# Exploring a Minibinder's Interface with an Archaeal CYTH Protein

The starting design is a 73-residue minibinder that lays its second and third helices against a CYTH domain-containing protein from Archaea, mostly across strands and loops.

Target sequence: MNIEIERRFFVNSLKFKDLIFEKSLQITQYYLDEYLYDDNILEINGQRITFGDTMFHQAKVWRLRKIADEFWLSGKSEKIDSIALEFEKKISENEYKEIKENLTVKPIKKTRHHWKNGEHLWEIDVFEEGLSPLIIAEIELENKDEDFEIPSWVEKEITNEKQWSNAQLFSKINP

Starting binder sequence: NKELIRQLKELIEMAKGKVEYYKDGKSSSDKSAYKNFKVLLKFLKEILKSVEQGKANPEEVRRVIAANRMDGQ

The two are predicted to dock like this:
Amino acid sequence: MNIEIERRFFVNSLKFKDLIFEKSLQITQYYLDEYLYDDNILEINGQRITFGDTMFHQAKVWRLRKIADEFWLSGKSEKIDSIALEFEKKISENEYKEIKENLTVKPIKKTRHHWKNGEHLWEIDVFEEGLSPLIIAEIELENKDEDFEIPSWVEKEITNEKQWSNAQLFSKINP
Amino acid sequence: NKELIRQLKELIEMAKGKVEYYKDGKSSSDKSAYKNFKVLLKFLKEILKSVEQGKANPEEVRRVIAANRMDGQ
């Protein structure tokens, strides 16, 4: 279990093109709406995942993710003023496929670029398919009040605009 | 908001007590509990700041409080 504190921004697409990234990752992401908890066990689509952590019931949403060649199951608590608990477990490709098999929803597809500015890592998500040409950047913070430099390619802060959350974007492509 | 602040402060004191209880634990489960209560403590403190600044939705905060109280065995 980890704390996540982040701020989110729209990106100026003209200025974005000149950036040099440390790495870029292909992401496919599903939001899951049918799951059960029982004593450190999360059950999703007949798959039983043991976390070894008794607090995953704090998660309000679960995501099935493929990140490059890795497969992940992640849960998030209520997000309050950009602050959430996050639960992550790397899963096998077979576990990913079994959970995915019964899904009838479209995934979010995006390319995540890593851009480093001093001690801060920015994640710049270029959304694909029905969400194109949306670009959203995120910075991960140690503390809510942490200072950081706003890059010139940032257009507008959208941190508290819930319509631009990944959860709401997923709902938009799955009416 | 005064009731939400009071309830968050109670949860923060509970989390502090759990951190202290598990900090010298030797088992893998005690070490896991120690780590998780440290994370929970930080989470609750950051939420409290947001509530005190008027930046938190009261219904979302109530759900966080409820999730931590309903598990109080």
């Amino acid at each position: 279990m980890n704390i996540e504190i982040e701020r989110r921004f729209f990106v100026n697409s003209l200025k974005f093109k000149d950036l040099i990234f440390e790495k870029s990752l292909q992401i496919t992401q599903y939001y899951l709406d049918e799951y059960l908890y029982d004593d450190n066990i999360l059950e999703i689509n007949g798959q039983r995942i043991t976390f070894g952590d008794t607090m995953f019931h704090q998660a309000k949403v679960w995501r099935l993710r493929k990140i490059a060649d890795e497969f992940w199951l992640s849960g998030k608590s209520e997000k309050i003023d950009s602050i959430a608990l996050e639960f992550e477990k790397k899963i096998s490709e077979n576990e990913y496929k079994e959970i995915k098999e019964n899904l009838t929803v479209k995934p979010i597809k995006k390319t995540r670029h890593h851009w480093k500015n001093g001690e801060h890592l920015w994640e710049i998500d270029v959304f694909e398919e029905g969400l194109s040409p949306l670009i959203i950047a995120e910075i991960e913070l140690e503390n809510k009040d942490e200072d950081f430099e706003i890059p010139s390619w940032v257009e507008k802060e959208i941190t508290n605009e819930k319509q631009w959350s990944n959860a709401q974007l997923f709902s938009k492509i799955n009416p | 908001n005064k009731e939400l602040i009071r309830q968050l402060k109670e949860l923060i004191e509970m989390a502090k007590g759990k951190v202290e209880y598990y900090k010298d634990g030797k088992s893998s489960s005690d070490k896991s509990a120690y780590k998780n209560f440290k994370v929970l403590l930080k989470f609750l403190k950051e939420i409290l700041k947001s509530v005190e600044q008027g930046k938190a939705n009261p219904e979302e905060v109530r759900r966080v409080i409820a999730a931590n109280r309903m598990d109080g065995q």

On binder helix 2, V39 meets the target's first three residues, F37 and L40 rest on target M55, and F43 covers target I83, A84 and L85. On helix 3, V61 and V64 touch target I80, while R63 pairs with target E78.

All structures and binding changes here are computed predictions, not measurements. Each candidate is compared with the working design and replaces it only if predicted to be beneficial. Residues belong to the binder unless marked as the target's.

## 1. What happens with Q53E/A67D?

Result: The pair is predicted to be deleterious.

On helix 2, Q53's hydrogen bond to target K144 becomes a salt bridge, but the new acid lies near target D145. On helix 3, D67 reaches further than alanine, meeting target Q58 and pairing with target K60. Repulsion and the cost of stripping water from charges may outweigh the new salt bridges.

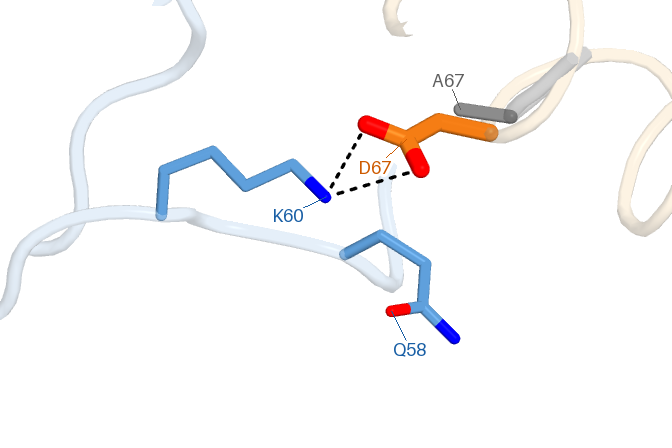
A67D beside target Q58 and K60, with the old side chain gray, the new one orange and target residues blue. Each close-up shows one of several predicted models, with close polar atoms joined by dashes; a bond that most other predictions lack is treated as absent in the text.

## 2. How does I47V/N68S fare?

Result: The predicted effect is neutral, so the starting design stays.

Shortening I47 on helix 2 keeps target I80 but gives up target I83. On helix 3, serine loses N68's hydrogen bond to target Q58. New contacts from A67, including a backbone hydrogen bond to target H57, may compensate.

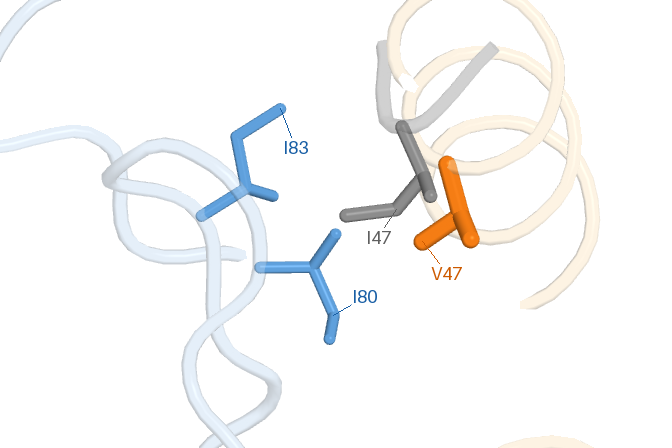
I47V with target I80 and I83.

## 3. What does K55S/V61F do?

Result: This candidate is predicted to be strongly deleterious.

In the loop, S55 hydrogen-bonds to target D81 and removes a positive charge near target K144. However, F61 only grazes target I80, where valine sat snugly. The ring may be too bulky to let helix 3 settle.

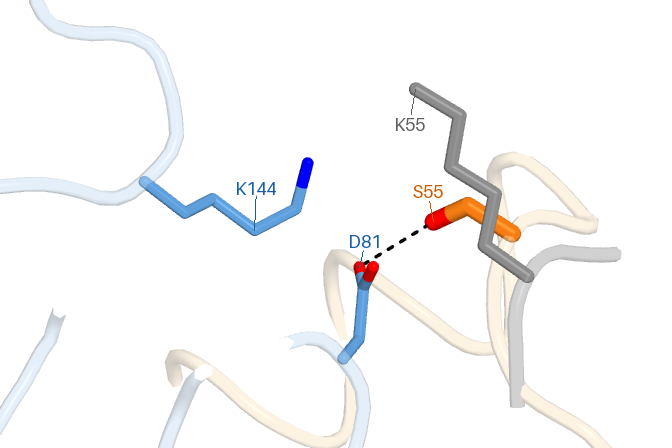
K55S with target D81 and K144.

## 4. What follows from F43Y/K49A?

Result: A strongly deleterious effect is predicted.

Tyrosine keeps F43's partners and adds target I3, while K49, also on helix 2, had little contact to lose. The salt bridge from K42 to target E142 disappears. The added hydroxyl may suit this hydrophobic patch poorly, but the contacts do not explain so large a drop.

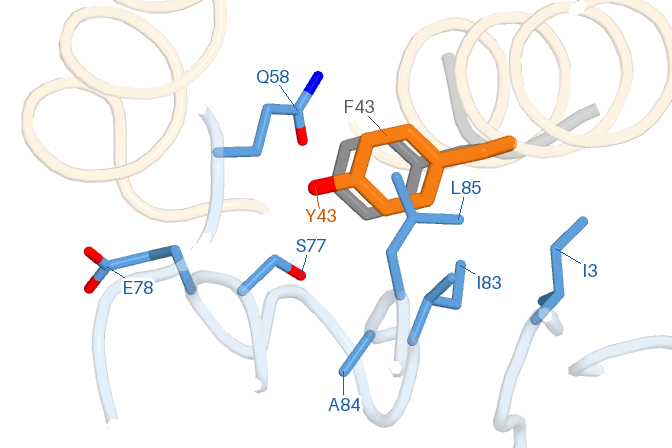
F43Y among target residues including I3, I83, A84 and L85.

## 5. How about Q53F/R63K?

Result: Together, these mutations are predicted to be strongly deleterious.

Phenylalanine forfeits Q53's hydrogen bond to target K144 and finds no lasting partner. K63 still touches target E78 but loses the salt bridge, suggesting that arginine's reach and shape matter alongside its charge.

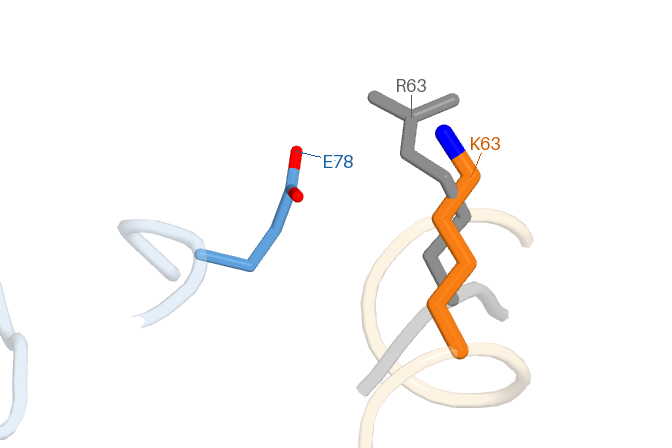
R63K with target E78.

## 6. What is the effect of L40I/D71F?

Result: It is predicted to be deleterious.

Isoleucine, branched closer to the backbone, contacts target M1 in place of target M55. At the end of helix 3, F71 abandons aspartate's hydrogen bond to target H57 and merely brushes target M55. Either loss could be responsible.

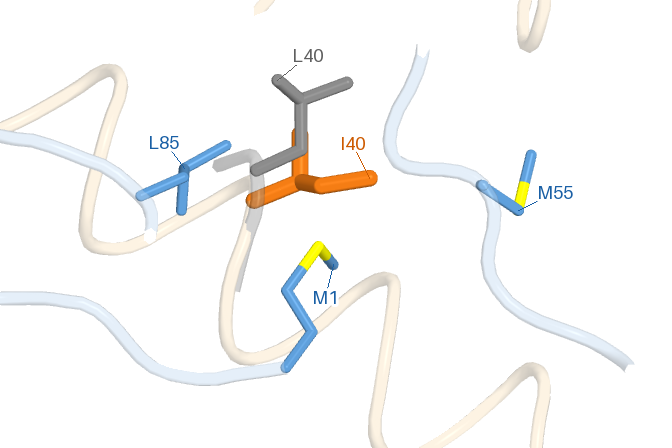
L40I with target M1, M55 and L85.

## 7. What happens with V19I/A67L?

Result: The pair is predicted to be beneficial and enters the working design.

Position 19, on helix 1, has no lasting target contact with either side chain. Where A67 hardly reached the target, leucine rests against target Q58. Filling that gap is a plausible explanation, although I19 could contribute from within the binder.

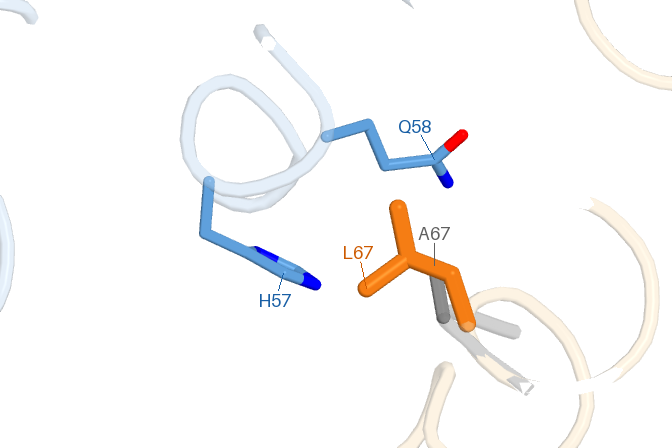
A67L with target H57 and Q58.

## 8. How does V39I/L67K fare?

Result: The prediction is strongly deleterious.

No reliable bound arrangement emerges, so the new contacts are unknown. Isoleucine might crowd V39's place against target M1, N2 and I3. Lysine replaces the leucine beside target Q58 and might be repelled by target K60.

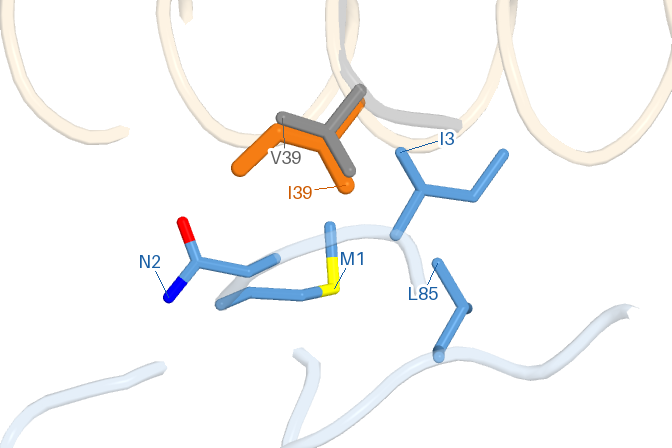
V39I overlaid on the earlier design's pose, with target M1, N2, I3 and L85.

## 9. What does E60V/M70V do?

Result: This pair is predicted to be neutral and is not kept.

On helix 3, V60 gives up the salt bridge to target K162 but lies against target E78 and I80. Position 70 has no stable contact before or after. That salt bridge appears replaceable, perhaps offset by the added packing.

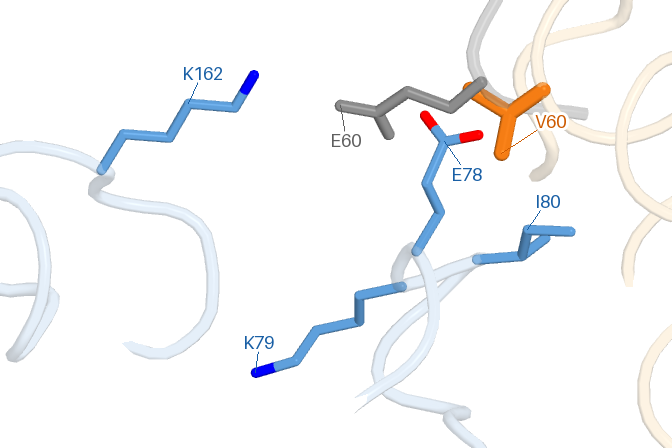
E60V with target E78, K79, I80 and K162.

## 10. What follows from V64L/L67N?

Result: A deleterious change is predicted.

L64 keeps target I80 but exchanges target E78 for target F56. N67 still touches target Q58 and adds a hydrogen bond involving the backbone. The contacts offer no clear cause, though position 67 may prefer a nonpolar side chain.

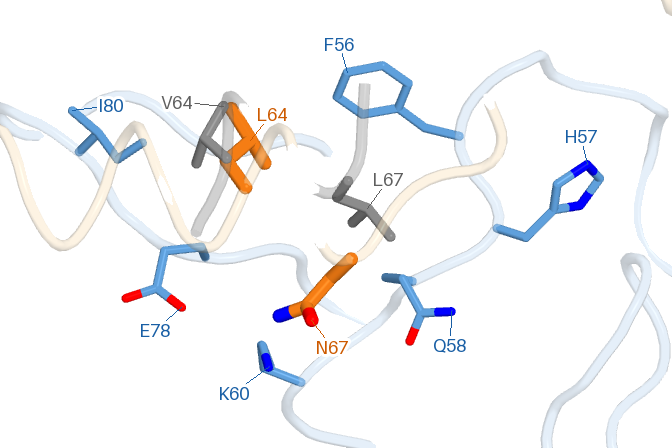
V64L/L67N among target residues including F56, Q58, E78 and I80.

## 11. How about K42I/F43M?

Result: These mutations are predicted to be strongly deleterious.

The binder cannot be placed with confidence. Isoleucine cannot reproduce K42's hydrogen bond and salt bridge with target E142, and flexible methionine replaces the flat ring covering target I83, A84 and L85. Either could unseat helix 2.

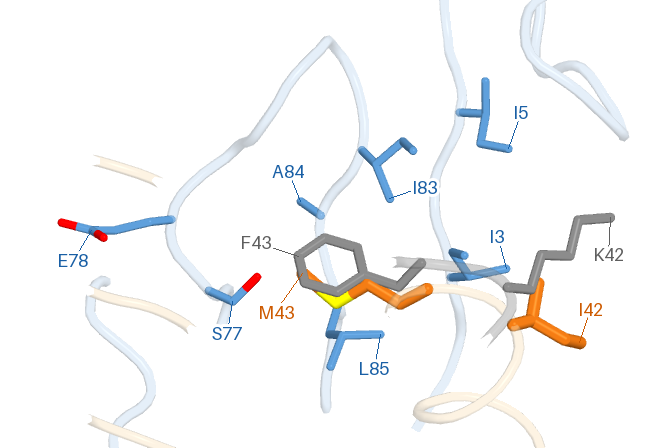
K42I/F43M among target residues including I3, I83, A84 and L85.

## 12. What is the effect of E46L/S50K?

Result: It is predicted to be strongly deleterious.

On helix 2, leucine loses E46's contact with target I5 and its hydrogen bond to the backbone of target K144. K50 trades serine's hydrogen bond to target D81 for a salt bridge, while K42 loses both bonds to target E142. Disruption of this polar network may outweigh the gains, which include new contacts with target D53.

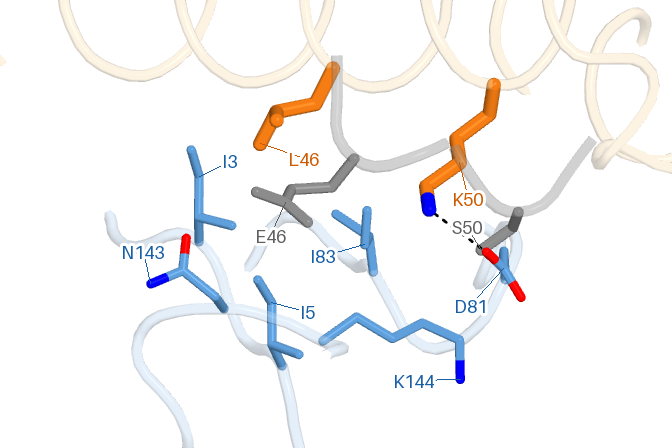
E46L/S50K among target residues including I5, D81, I83 and K144.

## 13. What happens with F37L/S50E?

Result: A strongly deleterious outcome is predicted.

The modelled complex is too uncertain to supply contacts. Leucine removes the ring that rested on target M55. Glutamate puts a negative charge where serine hydrogen-bonded to target D81, so repulsion or crowding is plausible.

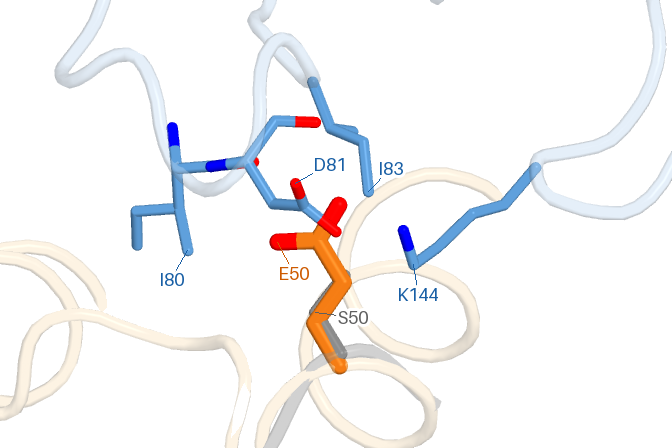
S50E overlaid on the earlier design's pose, with target I80, D81, I83 and K144.

## 14. How does V61A/R63V fare?

Result: The candidate is predicted to be strongly deleterious.

It yields no dependable placement. Alanine offers less surface than V61 did to target I80, and valine cannot replace R63's salt bridge to target E78. Helix 3 may lose two supports at once.

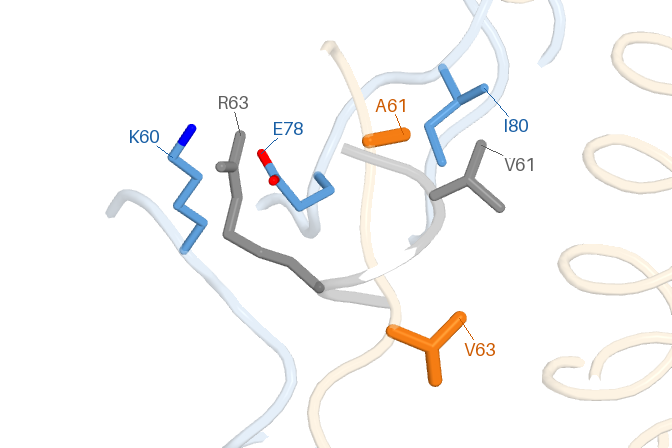
V61A/R63V overlaid on the earlier design's pose, with target K60, E78 and I80.

## 15. What does L40R/E46Y do?

Result: The predicted effect is deleterious.

Arginine only skims target M55, a hydrophobic partner that probably suits leucine better. Y46 lies against target I5, I83 and K144 but lacks glutamate's hydrogen bond to the target backbone, which extra packing may not repay.

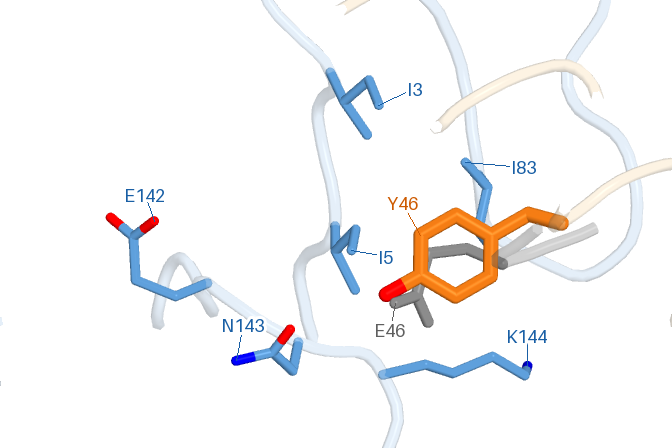
E46Y among target residues including I5, I83 and K144.

## 16. What follows from D30S/K45Q?

Result: This pair is predicted to be beneficial, and the working design adopts it.

Neither helix 2 position holds a lasting target contact, before or after. Elsewhere, K42 loses its salt bridge to target E142 and gains a hydrogen bond to target N143, while D71 gains one to target H57. The effect seems indirect, and the contacts do not reveal which mutation matters.

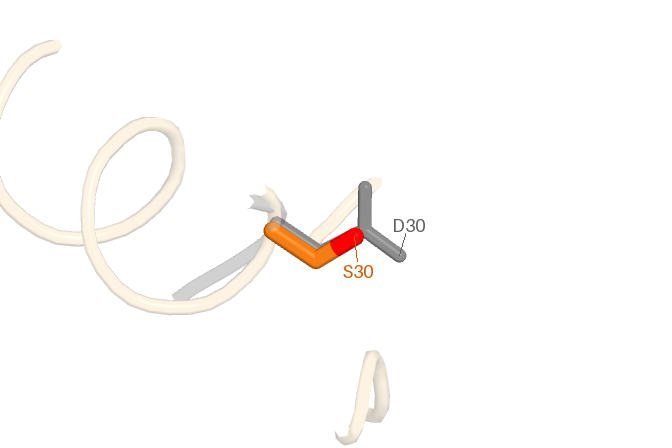
D30S, with no target residue near enough to draw.

## What this target wants from a binder

The best design overall carries V19I/D30S/K45Q/A67L. It has a confidently modelled interface and is predicted to bind better than the start.

Final binder sequence: NKELIRQLKELIEMAKGKIEYYKDGKSSSSKSAYKNFKVLLKFLQEILKSVEQGKANPEEVRRVIALNRMDGQ

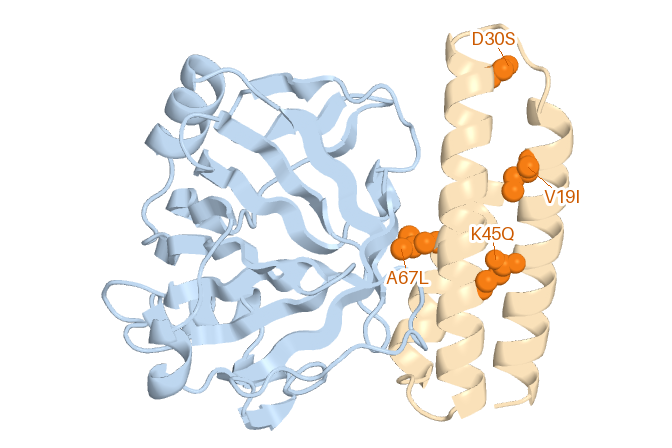
The final complex, with the target pale blue, the binder pale orange and side chains that differ from the start as orange spheres.

Because every candidate pairs two mutations, preferences at single positions are inferences.

On helix 2, the predictions favor a hydrophobic face: F37 and L40 on target M55, V39 on the target's N-terminus, and F43 across target I83 to L85. Beside it they favor hydrogen bonds, from K42, E46 and Q53 to the target's E142 to D145 loop, and from a small S50 to target D81.

On helix 3, they favor compact valines at 61 and 64 against target I80, arginine at 63 for target E78, leucine at 67 against target Q58, and D71 for target H57. Positions 47, 60, 68 and 70 appear more tolerant.

The predictions argue against long charged residues at 50, polar or charged residues at 67, resizing V61, and even conservative replacements for F43 or R63. A new salt bridge is no guarantee of better predicted binding, and positions outside the interface deserve attention too.